# Side-chain substitutions in an antibody Fv designed against a LYR domain protein

Target, Complex 1 LYR protein domain-containing protein from Amniota: MAASSRAQVLDLYRAMLRESKRFSAYNYRTYAVRRIRDGFRENKNVKDPVEIQTLVNKAKRDLGIIRRQA

Starting Fv: VH: EVQLVESGGGLVQPGGSLRLSCAASGFKPSHPLMNWVRQAPGKGLEWVGQIVLDEPGPTTHYAESVKGRFTISRDDSKNSLYLQMNSLKTEDTAVYYCARFDVMDDYPGFYWGQGTTVTVSS VL: DIVMTQTPLSLSVTPGQPASISCKSSQSSVMPKLYFLVNWVLQKPGQSPQRLIYETKKKASGVPDRFSGSGSGTDFTLKISRVEAEDVGVYYCMQVLAGTTFGQGTKLEIK

The site is mostly helical. It spans target residues Ala25 to Asp38, where tyrosines alternate with polar and basic side chains, and extends to Met16, Asp62, Ile65, Ile66 and Gln69. All structures and binding effects described here are computed, not measured.

Binder residues carry H: for the heavy chain or L: for the light chain, and target residues have no prefix. Numbering is sequential along each chain and follows no antibody scheme. Each trial is made from, and compared with, the best design so far, called the template.

## CDR-H2 and CDR-L1

Trial 1, H:p.Asp54Asn/L:p.Ser29Glu, is a poorer predicted binder than the starting Fv. It removes a negative charge from CDR-H2 and adds one to CDR-L1. Neither design can be placed reliably on the target, so no contact explains the difference.

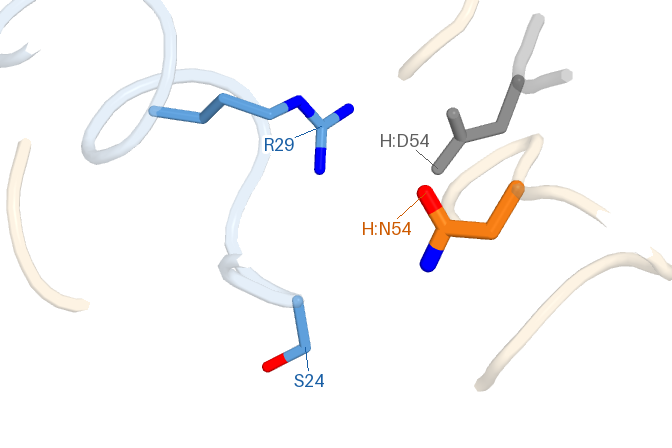
H:p.Asp54Asn is shown with Ser24 and Arg29; in all close-ups the old side chain is gray, the new one orange and the target residues blue. The close-ups each come from a single predicted structure, whose polar contacts are dashed; the text counts only contacts that most of the models share.

In trial 2, H:p.Val52Ile/L:p.Lys33Gln leaves predicted affinity about level. A slightly larger hydrophobic residue in CDR-H2 and a neutral amide in place of a CDR-L1 lysine leave the binding mode unresolved. The starting Fv remains the template.

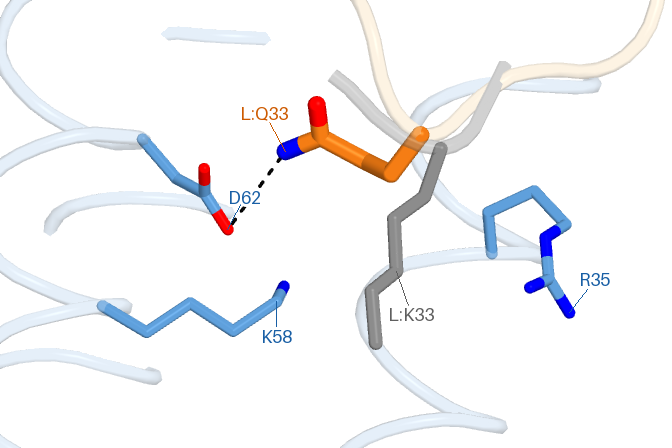
L:p.Lys33Gln is shown with Arg35, Lys58 and Asp62.

Trial 3, L:p.Pro32Arg, is superior by the score and becomes the template. The Fv now takes a defined position on the target. The arginine lies near Arg68, a like charge, which does not explain the gain. Removing proline's backbone constraint may instead let CDR-L1 adopt a more suitable shape.

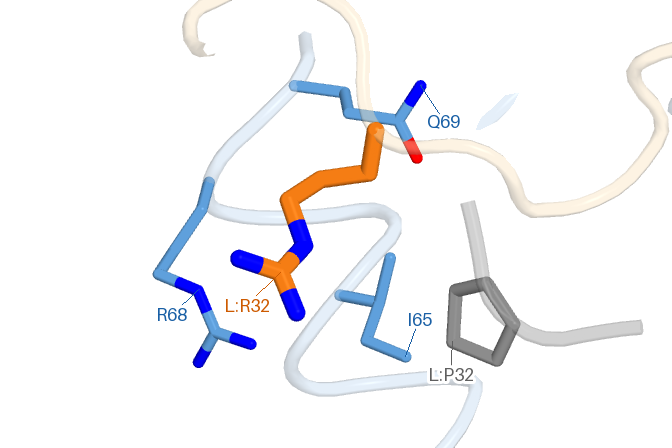
L:p.Pro32Arg is shown in an overlay with Ile65, Arg68 and Gln69.

With L:p.Leu37Phe in trial 4, predicted affinity rises sharply, and the substitution is carried forward. Both side chains rest against Tyr31, but an aromatic ring probably offers the tyrosine a broader, more rigid surface. Elsewhere, H:Leu33 comes against Asn27 and H:Val103 gains a backbone hydrogen bond with Arg34, while H:Asp105 gives up its packing and salt bridge with that arginine.

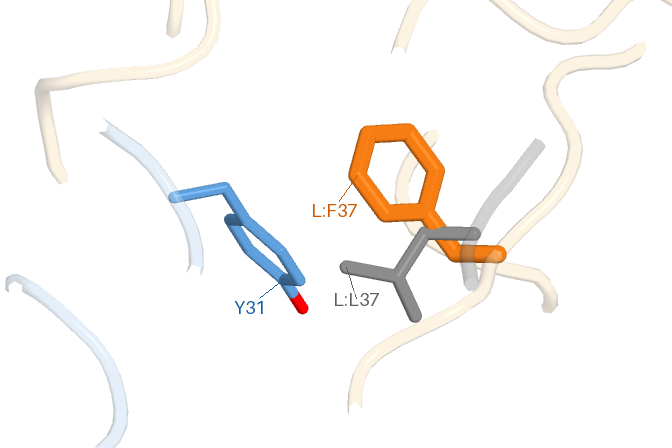
L:p.Leu37Phe is shown with Tyr31.

Trial 5, H:p.His31Asp/L:p.Phe37Leu, is far inferior by the score. In the template, H:His31 of CDR-H1 makes no consistent target contact, whereas L:Phe37 meets Tyr31. The variant has no dependable binding mode. Given trial 4, losing the phenylalanine is the likely cause, although the aspartate may contribute.

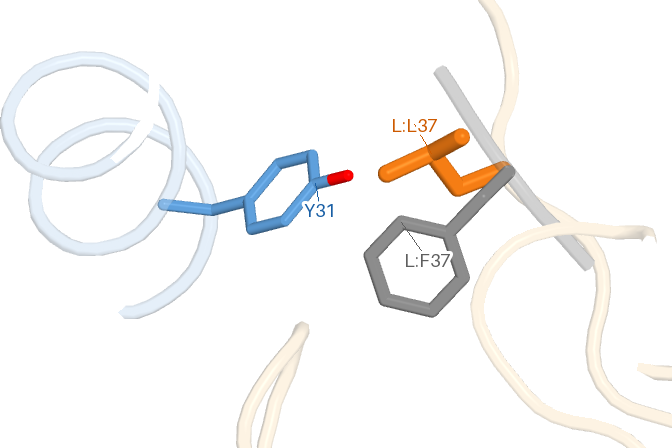
L:p.Phe37Leu is shown in an overlay with Tyr31.

## The heavy chain near Tyr26 and Arg29

In trial 6, H:p.Asp54Glu has little effect on predicted affinity and is not retained. The longer side chain forms a salt bridge with Arg29, which the aspartate does not steadily reach in this template. The costs of desolvating and ordering the pair may offset its attraction.

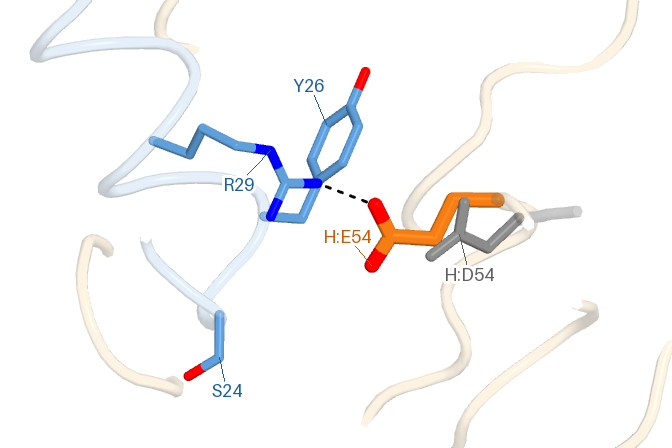
H:p.Asp54Glu is shown with Ser24, Tyr26 and Arg29.

With H:p.Leu33Tyr in trial 7, the modelled interface deteriorates severely. The CDR-H1 leucine fits against Tyr26 and Asn27, whereas the tyrosine variant cannot be positioned with confidence. The space may be too tight for a long, rigid ring.

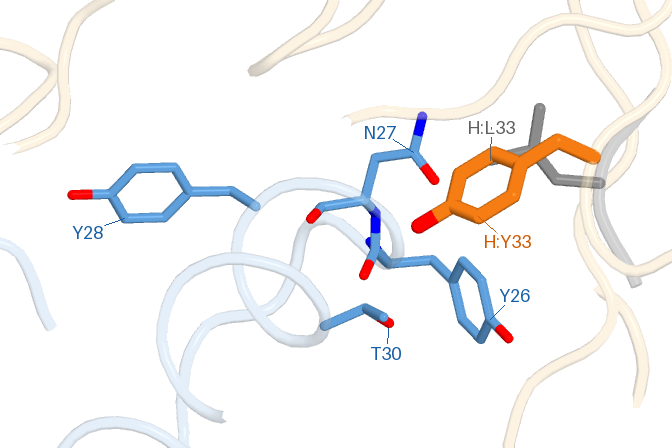
H:p.Leu33Tyr is shown in an overlay with Tyr26, Asn27, Tyr28 and Thr30.

## CDR-L1 and the helical face around Tyr28

Trial 8, L:p.Tyr35Ile/L:p.Lys58Asn, is expected to reduce affinity greatly. L:Tyr35 lies among Tyr28, Tyr31, Ala32, Arg35, Ile36 and Ile66, and the shorter isoleucine no longer reaches Arg35, Ile36 or Ile66. Backbone hydrogen bonds between H:Phe101 and Asn27 and between L:Leu34 and Tyr28 also disappear, although L:Met31 now meets Ile65 and L:Ala98 meets Tyr28. The CDR-L2 asparagine removes a positive charge near Arg34, which should be harmless electrostatically, so the missing tyrosine is the more plausible cause.

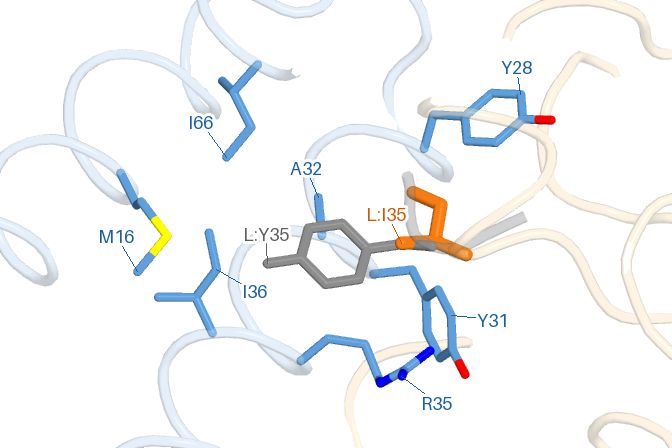
L:p.Tyr35Ile is shown with Met16, Tyr28, Tyr31, Ala32, Arg35, Ile36 and Ile66.

Trial 9, L:p.Arg32Lys/L:p.Tyr35Asn, is a much poorer predicted binder, and its position on the target is uncertain. In the template, L:Arg32 only grazes Ile65 and Gln69, and lysine preserves its charge. Replacing the extensively packed tyrosine with a small polar residue probably matters more.

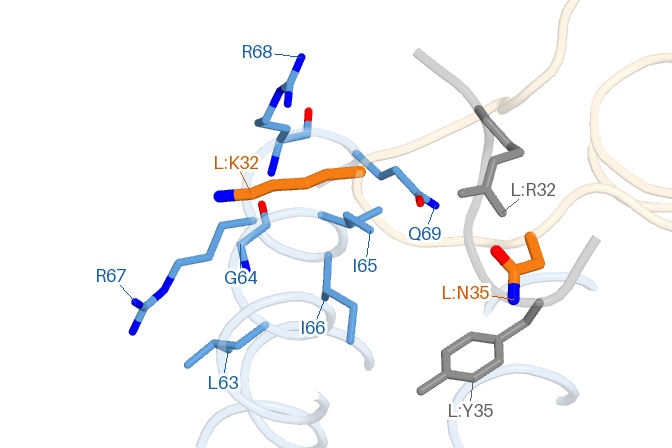
L:p.Arg32Lys/L:p.Tyr35Asn is shown in an overlay with target residues Leu63 to Gln69.

Trial 10 introduces L:p.Tyr35Met alone, and predicted affinity falls steeply. Methionine retains Tyr28 and Ala32 but loses Tyr31, Arg35, Ile36 and Ile66. Its neighbor L:Leu34 loses both a backbone hydrogen bond with Tyr28 and its packing against Asp62. This isolates position 35 and suggests that a flexible hydrophobic chain cannot fill the site or brace the loop as the ring does.

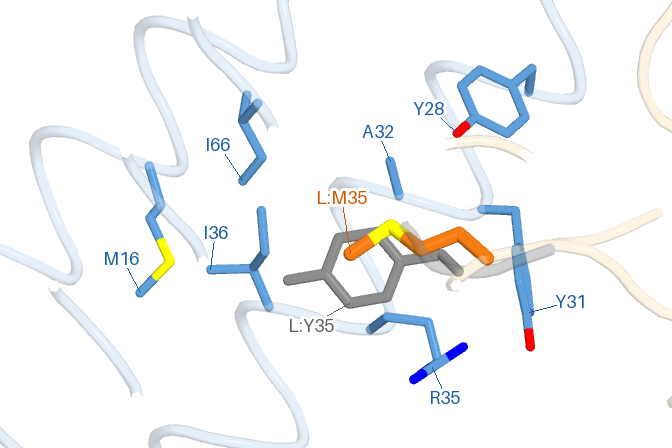
L:p.Tyr35Met is shown with Met16, Tyr28, Tyr31, Ala32, Arg35, Ile36 and Ile66.

## Loops of both chains around Tyr26 to Tyr31

Trial 11, H:p.Val103Phe, is inferior by the score. Either CDR-H3 residue contacts Asn27, Thr30 and Tyr31 and makes a backbone hydrogen bond with Arg34. However, H:Leu33 leaves Tyr26 and Asn27, and H:Phe101 loses its backbone hydrogen bond with Asn27, while L:Leu97 gains packing there. The added bulk appears to displace neighboring heavy-chain contacts.

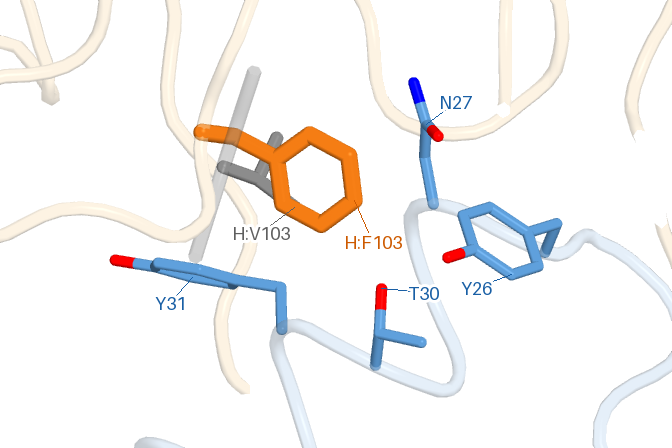
H:p.Val103Phe is shown with Tyr26, Asn27, Thr30 and Tyr31.

With L:p.Arg32Ser/L:p.Lys33Tyr in trial 12, the modelled interface deteriorates markedly. Serine trades the arginine's glancing contacts for hydrogen bonds with Asp62. Tyrosine exchanges the lysine's packing against Tyr28 for contact with Arg35 and Gly39, including a backbone hydrogen bond with Arg35. The Fv shifts, bringing L:Met31 against Ile65 and Ile66 and L:Leu34 against Tyr28. Meanwhile H:Leu33 parts from Asn27, H:Met104 from Thr30, and H:Val103 loses its bond with Arg34. The new light-chain contacts seem to come at the heavy chain's expense.

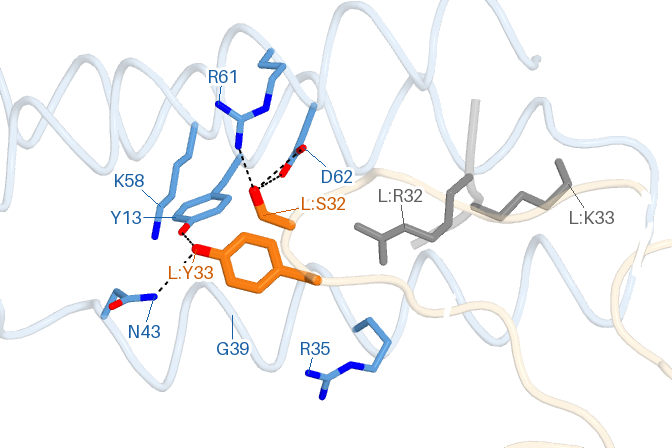
L:p.Arg32Ser/L:p.Lys33Tyr is shown in an overlay with target residues including Arg35, Gly39 and Asp62.

In trial 13, H:p.Pro32Trp causes a large fall in predicted affinity. The proline sits against Tyr26, and with tryptophan no reliable binding mode emerges. The bulky indole may not fit, or CDR-H1 may depend on proline for its shape.

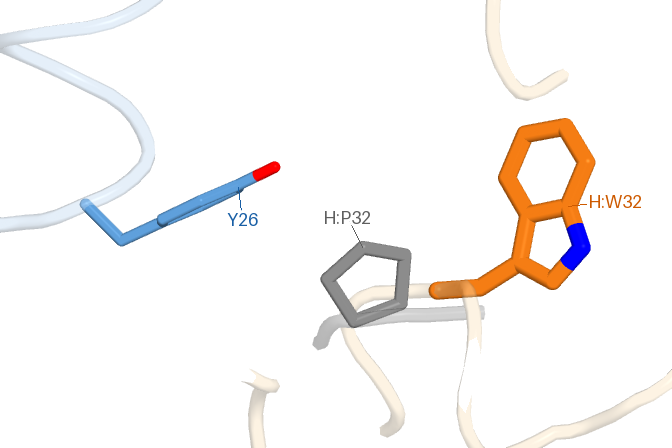
H:p.Pro32Trp is shown in an overlay with Tyr26.

Trial 14, H:p.Val52Ile/L:p.Tyr35Leu, is a far poorer predicted binder and has no settled position on the target. H:Val52 contacts Tyr26 in the template, so isoleucine could crowd that spot. The other L:Tyr35 replacements, however, point to the lost ring as the likelier cause.

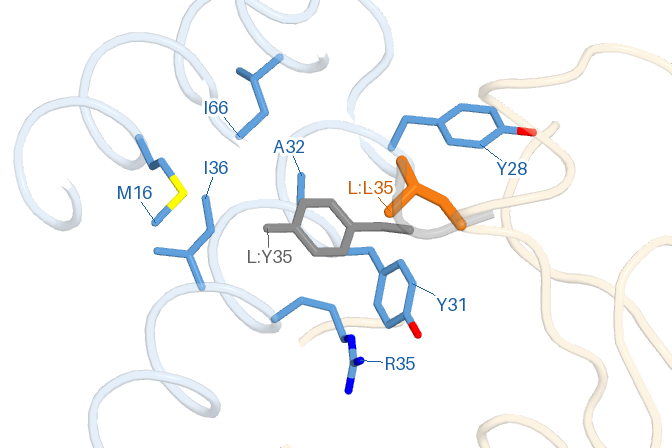
L:p.Tyr35Leu is shown with Met16, Tyr28, Tyr31, Ala32, Arg35, Ile36 and Ile66.

Trial 15, H:p.Met104Asp/L:p.Val30Ser, is expected to enhance affinity and becomes the template. The CDR-H3 methionine packs against Thr30, whereas aspartate only brushes Thr30 and Arg34, and H:Leu33 loses contact with Asn27. Neither residue at light-chain position 30 engages the target consistently. These contacts do not account for the gain. A negative charge near Arg34 may help, as may a more polar CDR-L1, but neither substitution is tested alone.

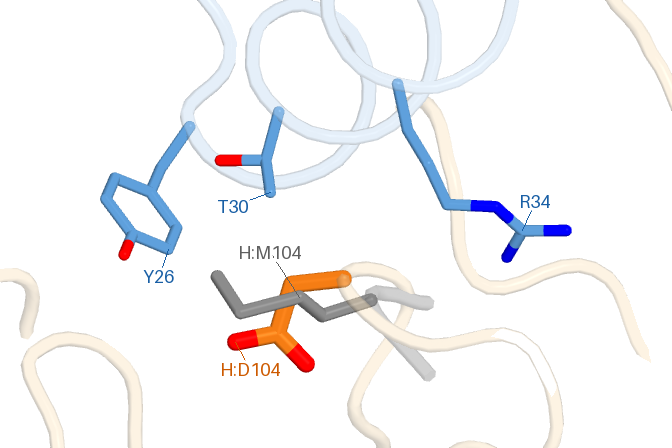
H:p.Met104Asp is shown with Tyr26, Thr30 and Arg34.

With H:p.Leu33Asp in trial 16, predicted affinity falls. Leucine's packing against Tyr26 gives way to a marginal contact with Asn27. H:Val52 also leaves Tyr26, and H:Asp54 loses the salt bridge it makes with Arg29 in this template. L:Leu97 gains Asn27 and H:Asp106 moves away from the like-charged Asp38, without making up the difference. Together with trial 7, this suggests that position 33 suits a medium-sized hydrophobic residue.

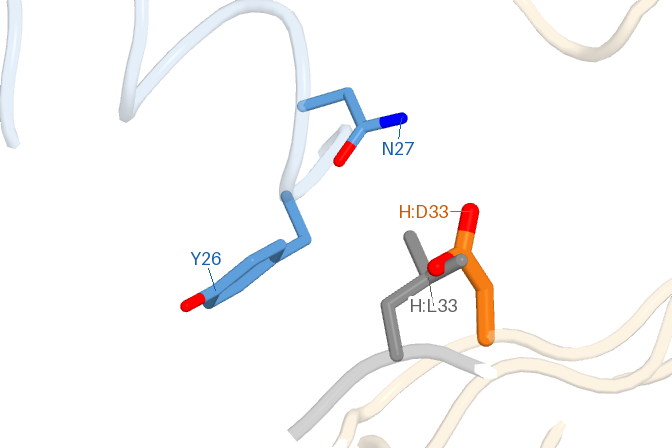
H:p.Leu33Asp is shown with Tyr26 and Asn27.

Trial 17, H:p.Asp54Gln, is roughly equal by the score, and the template stands. The salt bridge with Arg29 dwindles to a light touch. As in trial 6, that ion pair appears to contribute little.

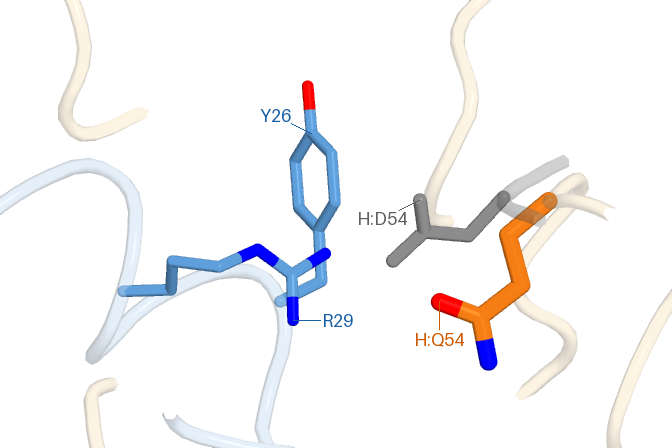
H:p.Asp54Gln is shown with Tyr26 and Arg29.

In trial 18, L:p.Leu97Phe leaves predicted affinity essentially unchanged and is not retained. The CDR-L3 phenylalanine keeps the packing against Tyr28 and Tyr31 and adds Asn27. However, the main-chain hydrogen bond with Tyr28 is lost, as is the bond between H:Phe101 and Asn27. Extra packing and lost hydrogen bonding may cancel.

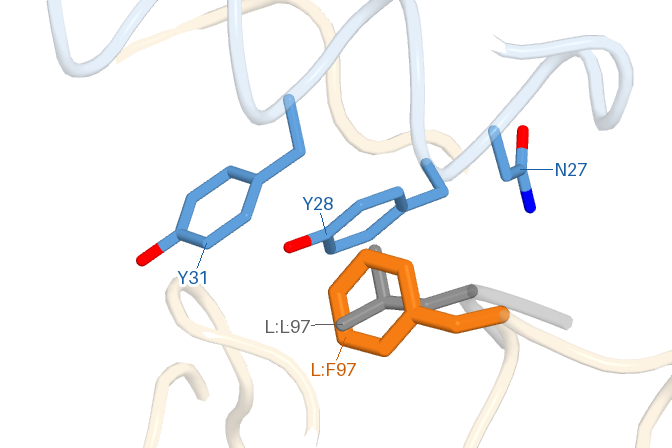
L:p.Leu97Phe is shown with Asn27, Tyr28 and Tyr31.

## The interface as a whole

The best design in the series is that of trial 15, which carries H:p.Met104Asp/L:p.Val30Ser/L:p.Pro32Arg/L:p.Leu37Phe. It is a far better predicted binder than the starting Fv, and its interface is modelled with confidence.

Final Fv: VH: EVQLVESGGGLVQPGGSLRLSCAASGFKPSHPLMNWVRQAPGKGLEWVGQIVLDEPGPTTHYAESVKGRFTISRDDSKNSLYLQMNSLKTEDTAVYYCARFDVDDDYPGFYWGQGTTVTVSS VL: DIVMTQTPLSLSVTPGQPASISCKSSQSSSMRKLYFFVNWVLQKPGQSPQRLIYETKKKASGVPDRFSGSGSGTDFTLKISRVEAEDVGVYYCMQVLAGTTFGQGTKLEIK

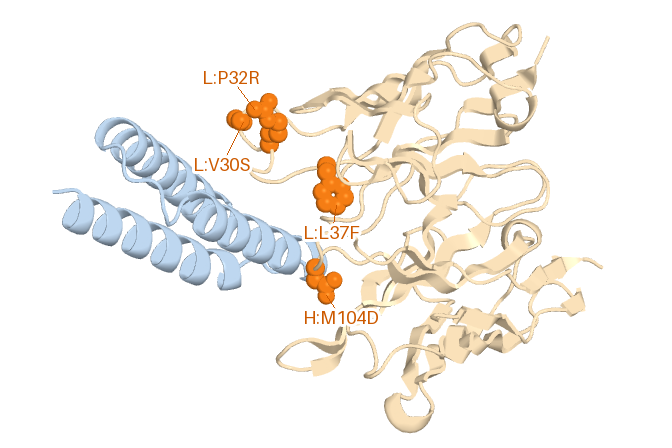
The whole final complex is shown with the target pale blue, the binder pale orange and the side chains that differ from the start as orange spheres.

The predictions favor aromatic packing from CDR-L1, with L:Tyr35 against Tyr28, Tyr31, Ala32 and Arg35, and L:Phe37 against Tyr31. Around them, L:Leu34 covers Asp62, Ile65 and Ile66, while leucine and phenylalanine serve about equally at light-chain position 97. Arginine is preferred to proline at light-chain position 32, and H:Asp104 and L:Ser30 are favored as a pair.

On the heavy chain, the predictions favor compact nonpolar side chains: H:Pro32, H:Leu33 and H:Val52 against Tyr26, and H:Val103 against Asn27, Thr30 and Tyr31. Backbone hydrogen bonds with Asn27, Tyr28, Arg34 and Gln69 accompany this packing. Charge pairing with Arg29 makes little predicted difference, and the salt bridge between L:Glu55 and Arg34 is untested.

The predictions disfavor aliphatic or small polar replacements for L:Tyr35, leucine in place of L:Phe37, large rings at heavy-chain positions 32, 33 and 103, and aspartate in place of H:Leu33. They also weigh against new contacts that shift the Fv and loosen the heavy chain's hold on the helix.